The starting design was a helical minibinder of 93 residues, set against the Activator of Hsp90 ATPase-like protein from an unclassified Frondihabitans. All structures and binding outcomes described here were computed, and none was measured.

Target: MVRLIPLPDREGRPGDARLWFNPEHITTAAPIVSRSQDTGGVIFTLSVELKLEGLPMQRAWLATARTVEETDQKWRQFLDLVASPDAL

Starting design: SRERDYRRLRELIGELRALVDRGEDAERAIALAIEILDILDRVAVSEEARRLNATLRRIAADIDPGDQLAAILVAVLQRKIEALREYIERQRQ

In silico complex, binder last:
């Protein structure tokens, strides 16, 4: 069975995913952490640059965080998803 | 009763699948996953099934429903829960 997973679009609504992908087709995945500041303080945004076999590079917003350490934790959650076999 | 547990399990798994397919309401999906895992823990017959159950429960507990990442994690969680259910069913045969 093909196990497709939704990739949220850049506008961020999961129900509006424009792409469903097979994680076995990932060739590279790279985190992008950007820092911004608003009236509430510093905000970090975690995104992924994702290369899939047969498709142009995809970029998706994954999360926001208050610290770099928190982005690292959320990046590990994503990696566990894409590197984890579906075996149980 | 066991029959009630299996009927409830089918109902909840169907509801979770629908939420995941729509990409909606990660918070509700996480709550459903936890309820399903509670039922699976009751019907599990091996220590391995219980360890897998506990792992999935920890995954569910760590999901931040406010993140875009949540939709991805919930989708994976749903598939692993269905795999765990199939594993438990094979053990009971």
């Amino acid at each position: 069975m093909v196990r497709l997973i939704p990739l949220p679009d850049r506008e961020g609504r999961p129900g509006d995913a424009r792409l469903w992908f097979n994680p076995e087709h990932i060739t590279t995945a790279a985190p992008i952490v950007s820092r911004s500041q608003d009236t509430g303080g510093v905000i970090f945004t975690l995104s992924v640059e994702l290369k899939l076999e047969g498709l142009p590079m995809q970029r998706a917003w994954l999360a926001t965080a208050r610290t770099v350490e928190e982005t690292d934790q959320k990046w590990r959650q994503f990696l566990d998803l894409v590197a984890s076999p579906d075996a149980l | 009763s066991r029959e009630r547990d299996y009927r409830r399990l089918r109902e909840l798994i169907g509801e979770l699948r629908a939420l995941v397919d729509r990409g909606e309401d990660a918070e509700r999906a996480i709550a459903l996953a936890i309820e399903i895992l509670d039922i699976l823990d009751r019907v599990a017959v091996s220590e391995e099934a219980r360890r897998l159950n506990a792992t999935l429960r920890r995954i569910a507990a760590d999901i931040d429903p406010g993140d875009q990442l949540a939709a991805i994690l919930v989708a994976v969680l749903q598939r692993k829960i269905e795999a765990l259910r199939e594993y438990i069913e094979r053990q009971r045969q």

The binder's fourth helix supplied most of the interface. Its Leu69, Ile72, Leu73 and Val76 covered a largely hydrophobic target surface that included Ile5, Pro8, Leu62, Phe78 and Leu81. The backbone of binder Gln68 and Leu69 hydrogen-bonded to a target strand at Leu62, while binder loop residues Asp64 and Asp67 formed salt bridges with target Lys74.

Trial 1 changed binder Ala26 to Pro and Gln68 to Ala, and predicted binding was unchanged. Position 26, in the second helix, had no stable target contact in either form. Ala68 lost the glutamine's hydrogen bond to target Gly12 but kept the strand bond and lay against target Pro8, Trp61 and Leu62, perhaps an even exchange. The starting design remained the incumbent, the best design so far.

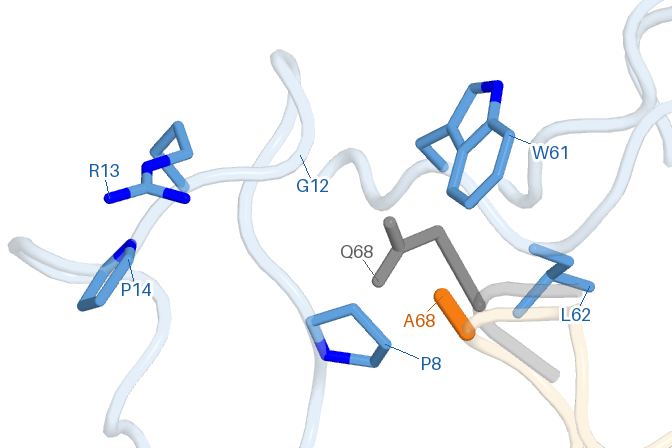
Gln68 to Ala, with the old side chain gray, the new one orange, and target residues including Pro8, Gly12, Trp61 and Leu62 blue. These views use one predicted model apiece and draw its polar contacts as dashes; the discussion ignores those that don't recur across predictions.

Trial 2, Ile59 to Val in the third helix, was predicted to be tolerated. Valine rested on target Leu81, where isoleucine had made no consistent contact, but this brought no clear benefit and was not kept.

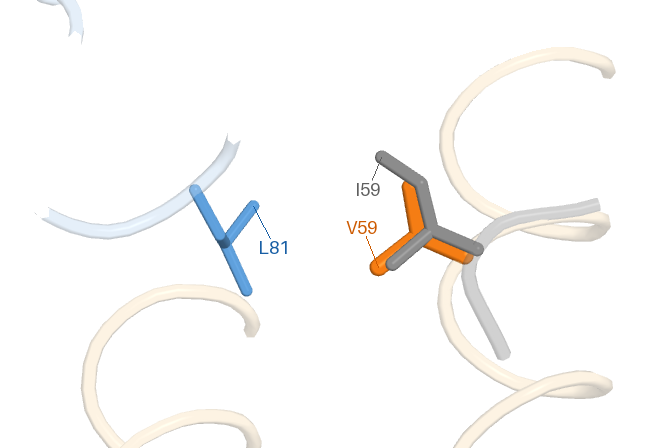
Ile59 to Val beside target Leu81.

In trial 3, Ala71 to Arg in the fourth helix was expected to enhance affinity. Alanine had only grazed target Pro6, whereas arginine reached the backbone of target Gly15 and hydrogen-bonded to it. Binder Asp67 also gained a bond to the backbone of target Thr64, although Gln68 lost its bond to target Gly12 and its packing against Leu62. A long hydrogen-bond donor plausibly suited the exposed backbone of the target loop. This design became the incumbent.

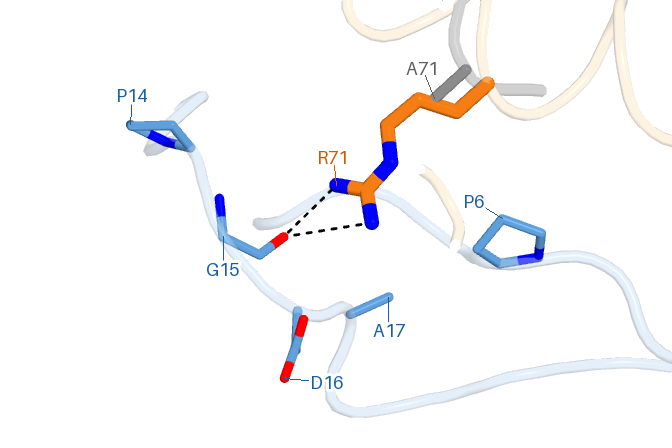
Ala71 to Arg with target Pro6 and Pro14 through Ala17.

Trial 4 combined Asp62 to Thr, in the third helix, with Gln68 to Gly. Predicted affinity fell sharply. Position 62 still hydrogen-bonded to target Gln77, and Gly68 kept the strand bond while giving up contact with target Pro8, Gly12 and Trp61. Binder Ala75 also left target Ile5. Lost packing or the lost negative charge could have contributed, but the trial did not separate the mutations, and the pair was discarded.

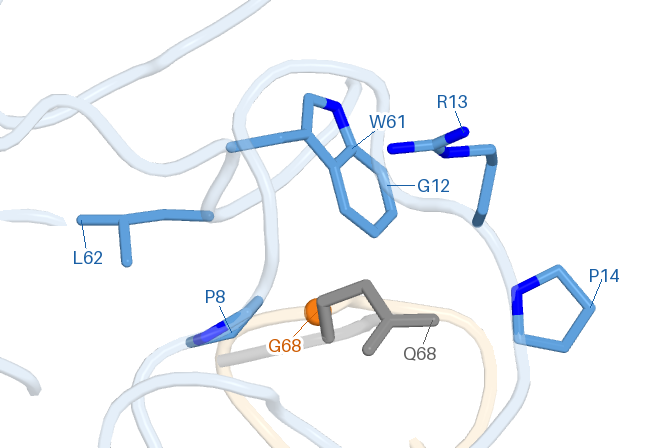
Gln68 to Gly near target Pro8, Gly12, Trp61 and Leu62.

Asp21 to Ala and Leu73 to Asp, in trial 5, were together predicted to be severely damaging. In the first helix, Ala21 lost a salt bridge to target Arg3. Asp73 still touched target Gln77 and Leu81 and even hydrogen-bonded to the glutamine, but it put a charge on the hydrophobic face. Stripping water from a carboxylate is costly and may explain the fall, though the lost bridge could share the blame. The incumbent stood.

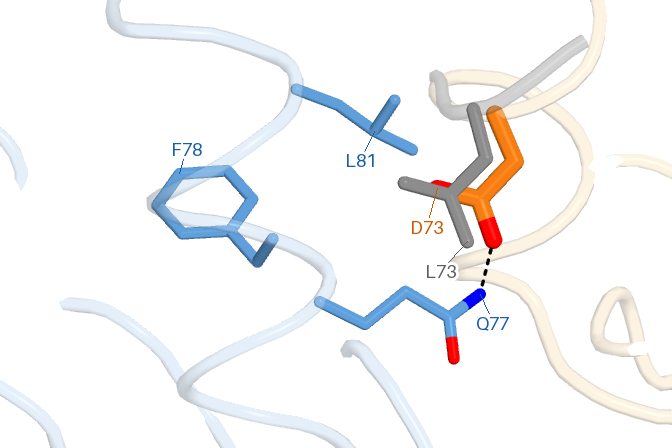
Leu73 to Asp against target Gln77, Phe78 and Leu81.

Trial 6 made two third-helix mutations, Ala49 to Gly and Leu52 to Ser, and predicted binding improved. Leu52 had leaned on target Leu88. Ser52 instead hydrogen-bonded to target Ser84 and the backbone of Pro85, while Gly49 came just within reach of target Ala87 and Leu88. The binder shifted, and its loop residues Val45 and Ser46 paired backbone to backbone with target Leu88. Salt bridges from binder Asp21 and Asp64 were lost, as was the bond from Asp62 to target Gln77. The smaller residues may have made room for the target's C-terminal tail, though neither could be credited alone. Both were carried forward.

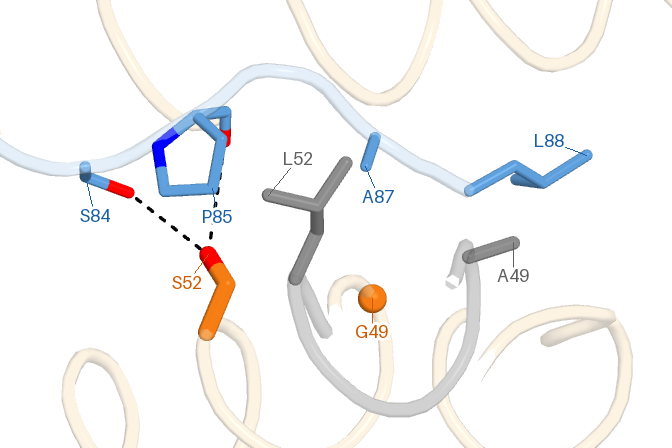
Leu52 to Ser and Ala49 to Gly with target Ser84, Pro85, Ala87 and Leu88, the old binder overlaid on the new pose.

Trial 7 applied Ile59 to Val to this new incumbent and left predicted binding unchanged. Both side chains sat against target Gln77 and Leu81, suggesting that the extra methyl group mattered little. Binder Asp64 regained its salt bridge to target Lys74, but the mutation was not retained.

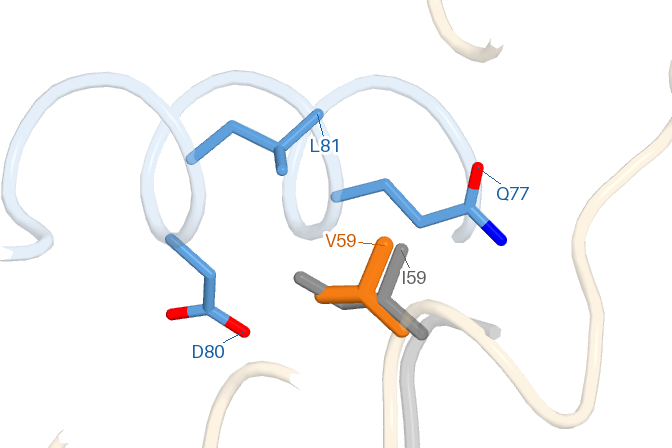
Ile59 to Val with target Gln77, Asp80 and Leu81.

For trial 8, Arg71 to Phe, predicted affinity held level. Arginine, here bonded to the backbone of target Gly12, gave way to a ring lying against target Pro6, Pro14, Gly15 and Ala17. Nonpolar contact with the prolines may have offset the missing hydrogen bond. Arg71 stayed.

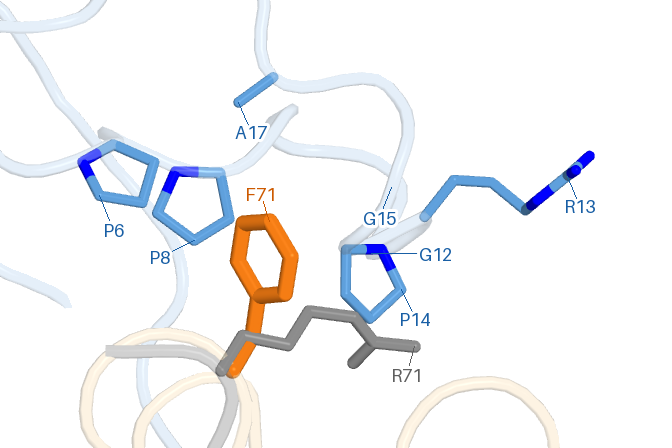
Arg71 to Phe among target Pro6, Gly12, Pro14, Gly15 and Ala17.

Trial 9 changed Gln68 to Gly alone, and predicted affinity rose. Glycine preserved the strand bond but shed the packing against target Pro8, Trp61 and Leu62. Binder Ile72 now reached target Pro8, and binder Asp62 gained a backbone hydrogen bond and a salt bridge with target Lys74, which lost its bridge to binder Asp67. Removing the side chain may have let its neighbours settle more favorably. The result cast suspicion on Thr62 in trial 4, although the pose had since changed. Gly68 joined the incumbent.

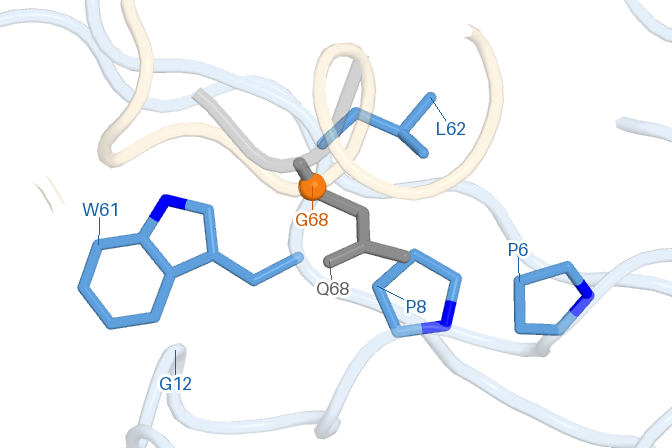
Gln68 to Gly with target Pro6, Pro8, Gly12, Trp61 and Leu62.

Trial 10 paired Glu48 to Ala, in the third helix, with Leu84 to Phe, in the fourth, and was predicted to be tolerated. Ala48 largely withdrew from target Pro85 and Ala87, while Phe84 contacted target Leu88 as leucine had. Neither mutation was adopted.

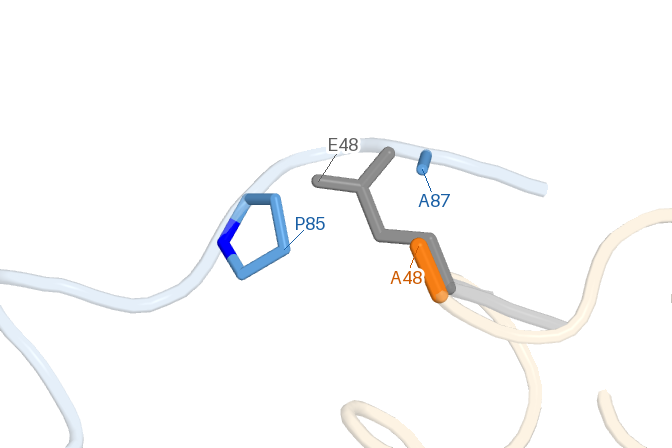
Glu48 to Ala beside target Pro85 and Ala87.

With Glu48 to Asp in trial 11, predicted binding was unchanged. The shorter acid only brushed target Pro85 and Ala87, which, together with the previous trial, suggested that the glutamate's packing contributed little. The incumbent kept Glu48.

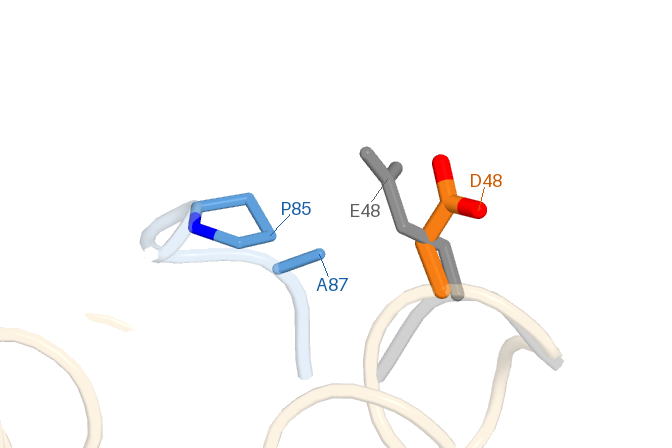
Glu48 to Asp beside target Pro85 and Ala87.

Trial 12, Gly68 to Phe with Tyr87 to Trp, was expected to reduce affinity. Late in the fourth helix, Trp87 maintained the tyrosine's contact with target Leu88. Phe68 kept the strand bond and spread over target Pro6, Leu7, Pro8, Trp61 and Leu62, yet binder Ile72 lost target Pro8 and binder Asp62 lost target Lys74. Bulk at position 68 may have undone the fit that glycine allowed, though an effect of Trp87 could not be excluded. Both were dropped.

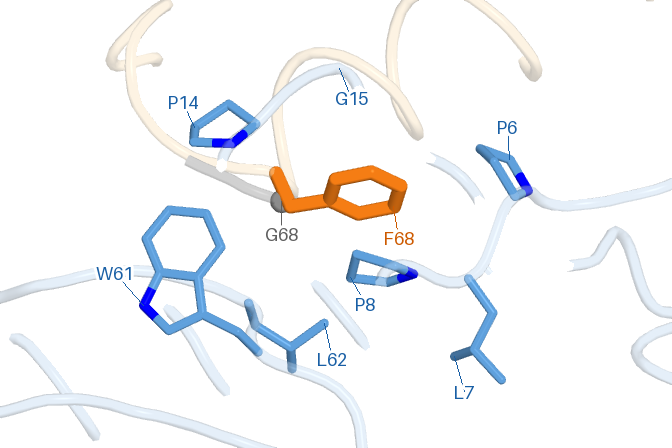
Gly68 to Phe among target Pro6, Leu7, Pro8, Trp61 and Leu62.

Trial 13 introduced Val45 to Ile and Arg71 to Trp, and predicted binding was reduced. Ile45 held target Leu88 as valine had. Trp71 lay against target Pro14 and Gly15 without arginine's hydrogen bond, and binder Asp67 replaced Asp62 as the partner of target Lys74. Since phenylalanine had been tolerated at position 71, tryptophan's size seemed a likelier cause than the missing bond, but neither mutation was tested alone. The incumbent remained.

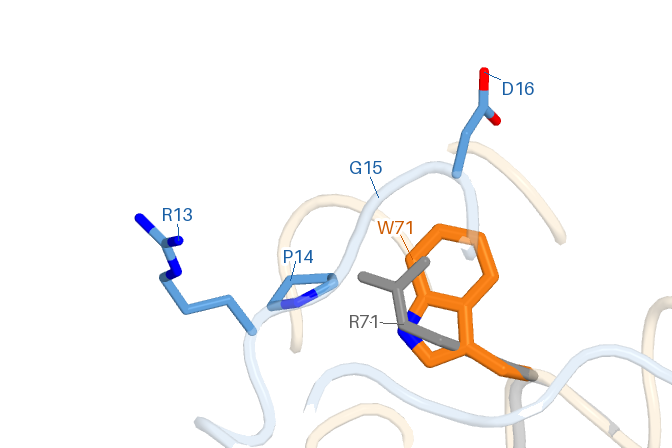
Arg71 to Trp with target Arg13 through Asp16.

In trial 14, Leu56 to Met in the third helix made no appreciable difference to predicted affinity. Methionine settled onto target Leu81, which leucine had only skimmed. The added contact brought no evident gain, and Leu56 stayed.

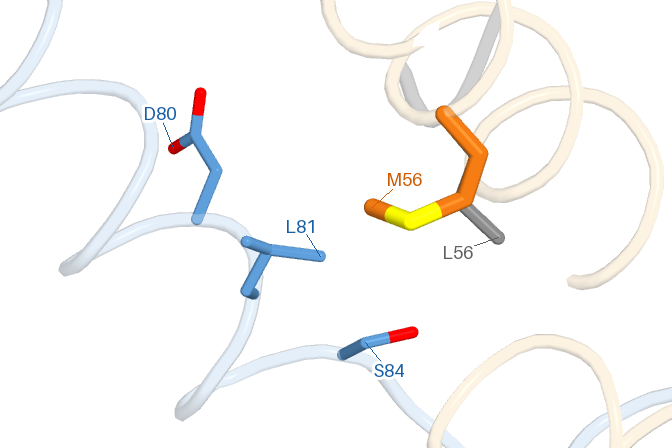
Leu56 to Met near target Asp80, Leu81 and Ser84.

Val45 to Leu, in trial 15, was predicted to be tolerated. Leucine preserved both the backbone bond and the packing with target Leu88, which exchanged contact with binder Tyr87 for Ala83. A backbone interaction can plausibly accommodate either aliphatic side chain. Valine was retained.

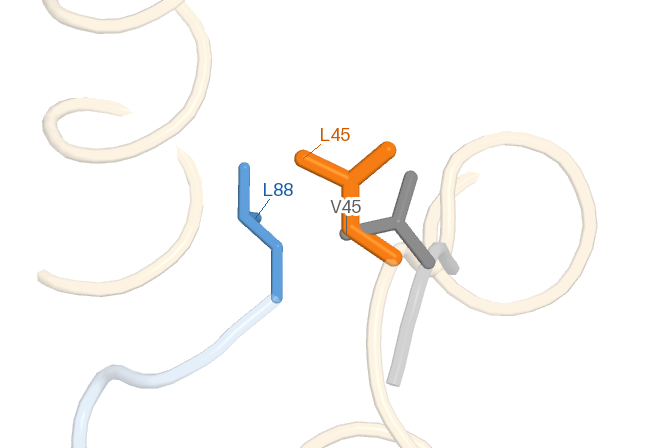
Val45 to Leu beside target Leu88.

Trial 16 changed Asp21 to Ser, and predicted binding stayed about the same. Aspartate had sat near the like-charged target Asp16, whereas serine lightly touched target Pro14 and Gly15. Any repulsion was apparently minor, and the mutation was not kept.

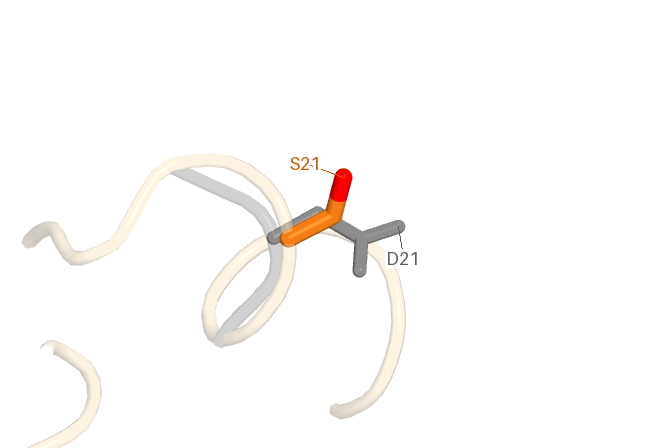
Asp21 to Ser, with no target residue close enough to be drawn.

The best design overall came from trial 9 and carried Ala49 to Gly, Leu52 to Ser, Gln68 to Gly and Ala71 to Arg. Its predicted binding was greatly improved over the start, and its interface was modelled with confidence.

Final design: SRERDYRRLRELIGELRALVDRGEDAERAIALAIEILDILDRVAVSEEGRRSNATLRRIAADIDPGDGLARILVAVLQRKIEALREYIERQRQ

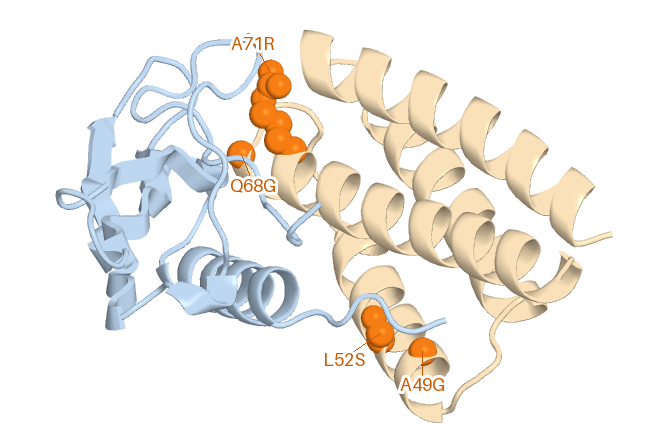
The final complex, with the target pale blue, the binder pale orange and side chains that differ from the start as orange spheres.

The predictions favored a hydrophobic fourth-helix face, with binder Leu69, Ile72, Leu73 and Val76 over the patch around target Phe78 and Leu81, anchored by backbone bonds from positions 68 and 69 to target Leu62. Around that core they favored glycine at binder position 68, and arginine at 71 reaching the target loop, with phenylalanine a comparable alternative. The best design also kept binder Asp62 paired with target Lys74. Small residues at binder positions 49 and 52 were favored as a pair, with Ser52 bonding to the target's tail and the backbone of Val45 and Ser46 holding its end. Conservative changes at binder positions 48, 56 and 59 offered little. The changes to avoid, each inferred from a double mutation, were a charge at binder position 73, threonine in place of Asp62, a bulky ring at 68 and tryptophan at 71.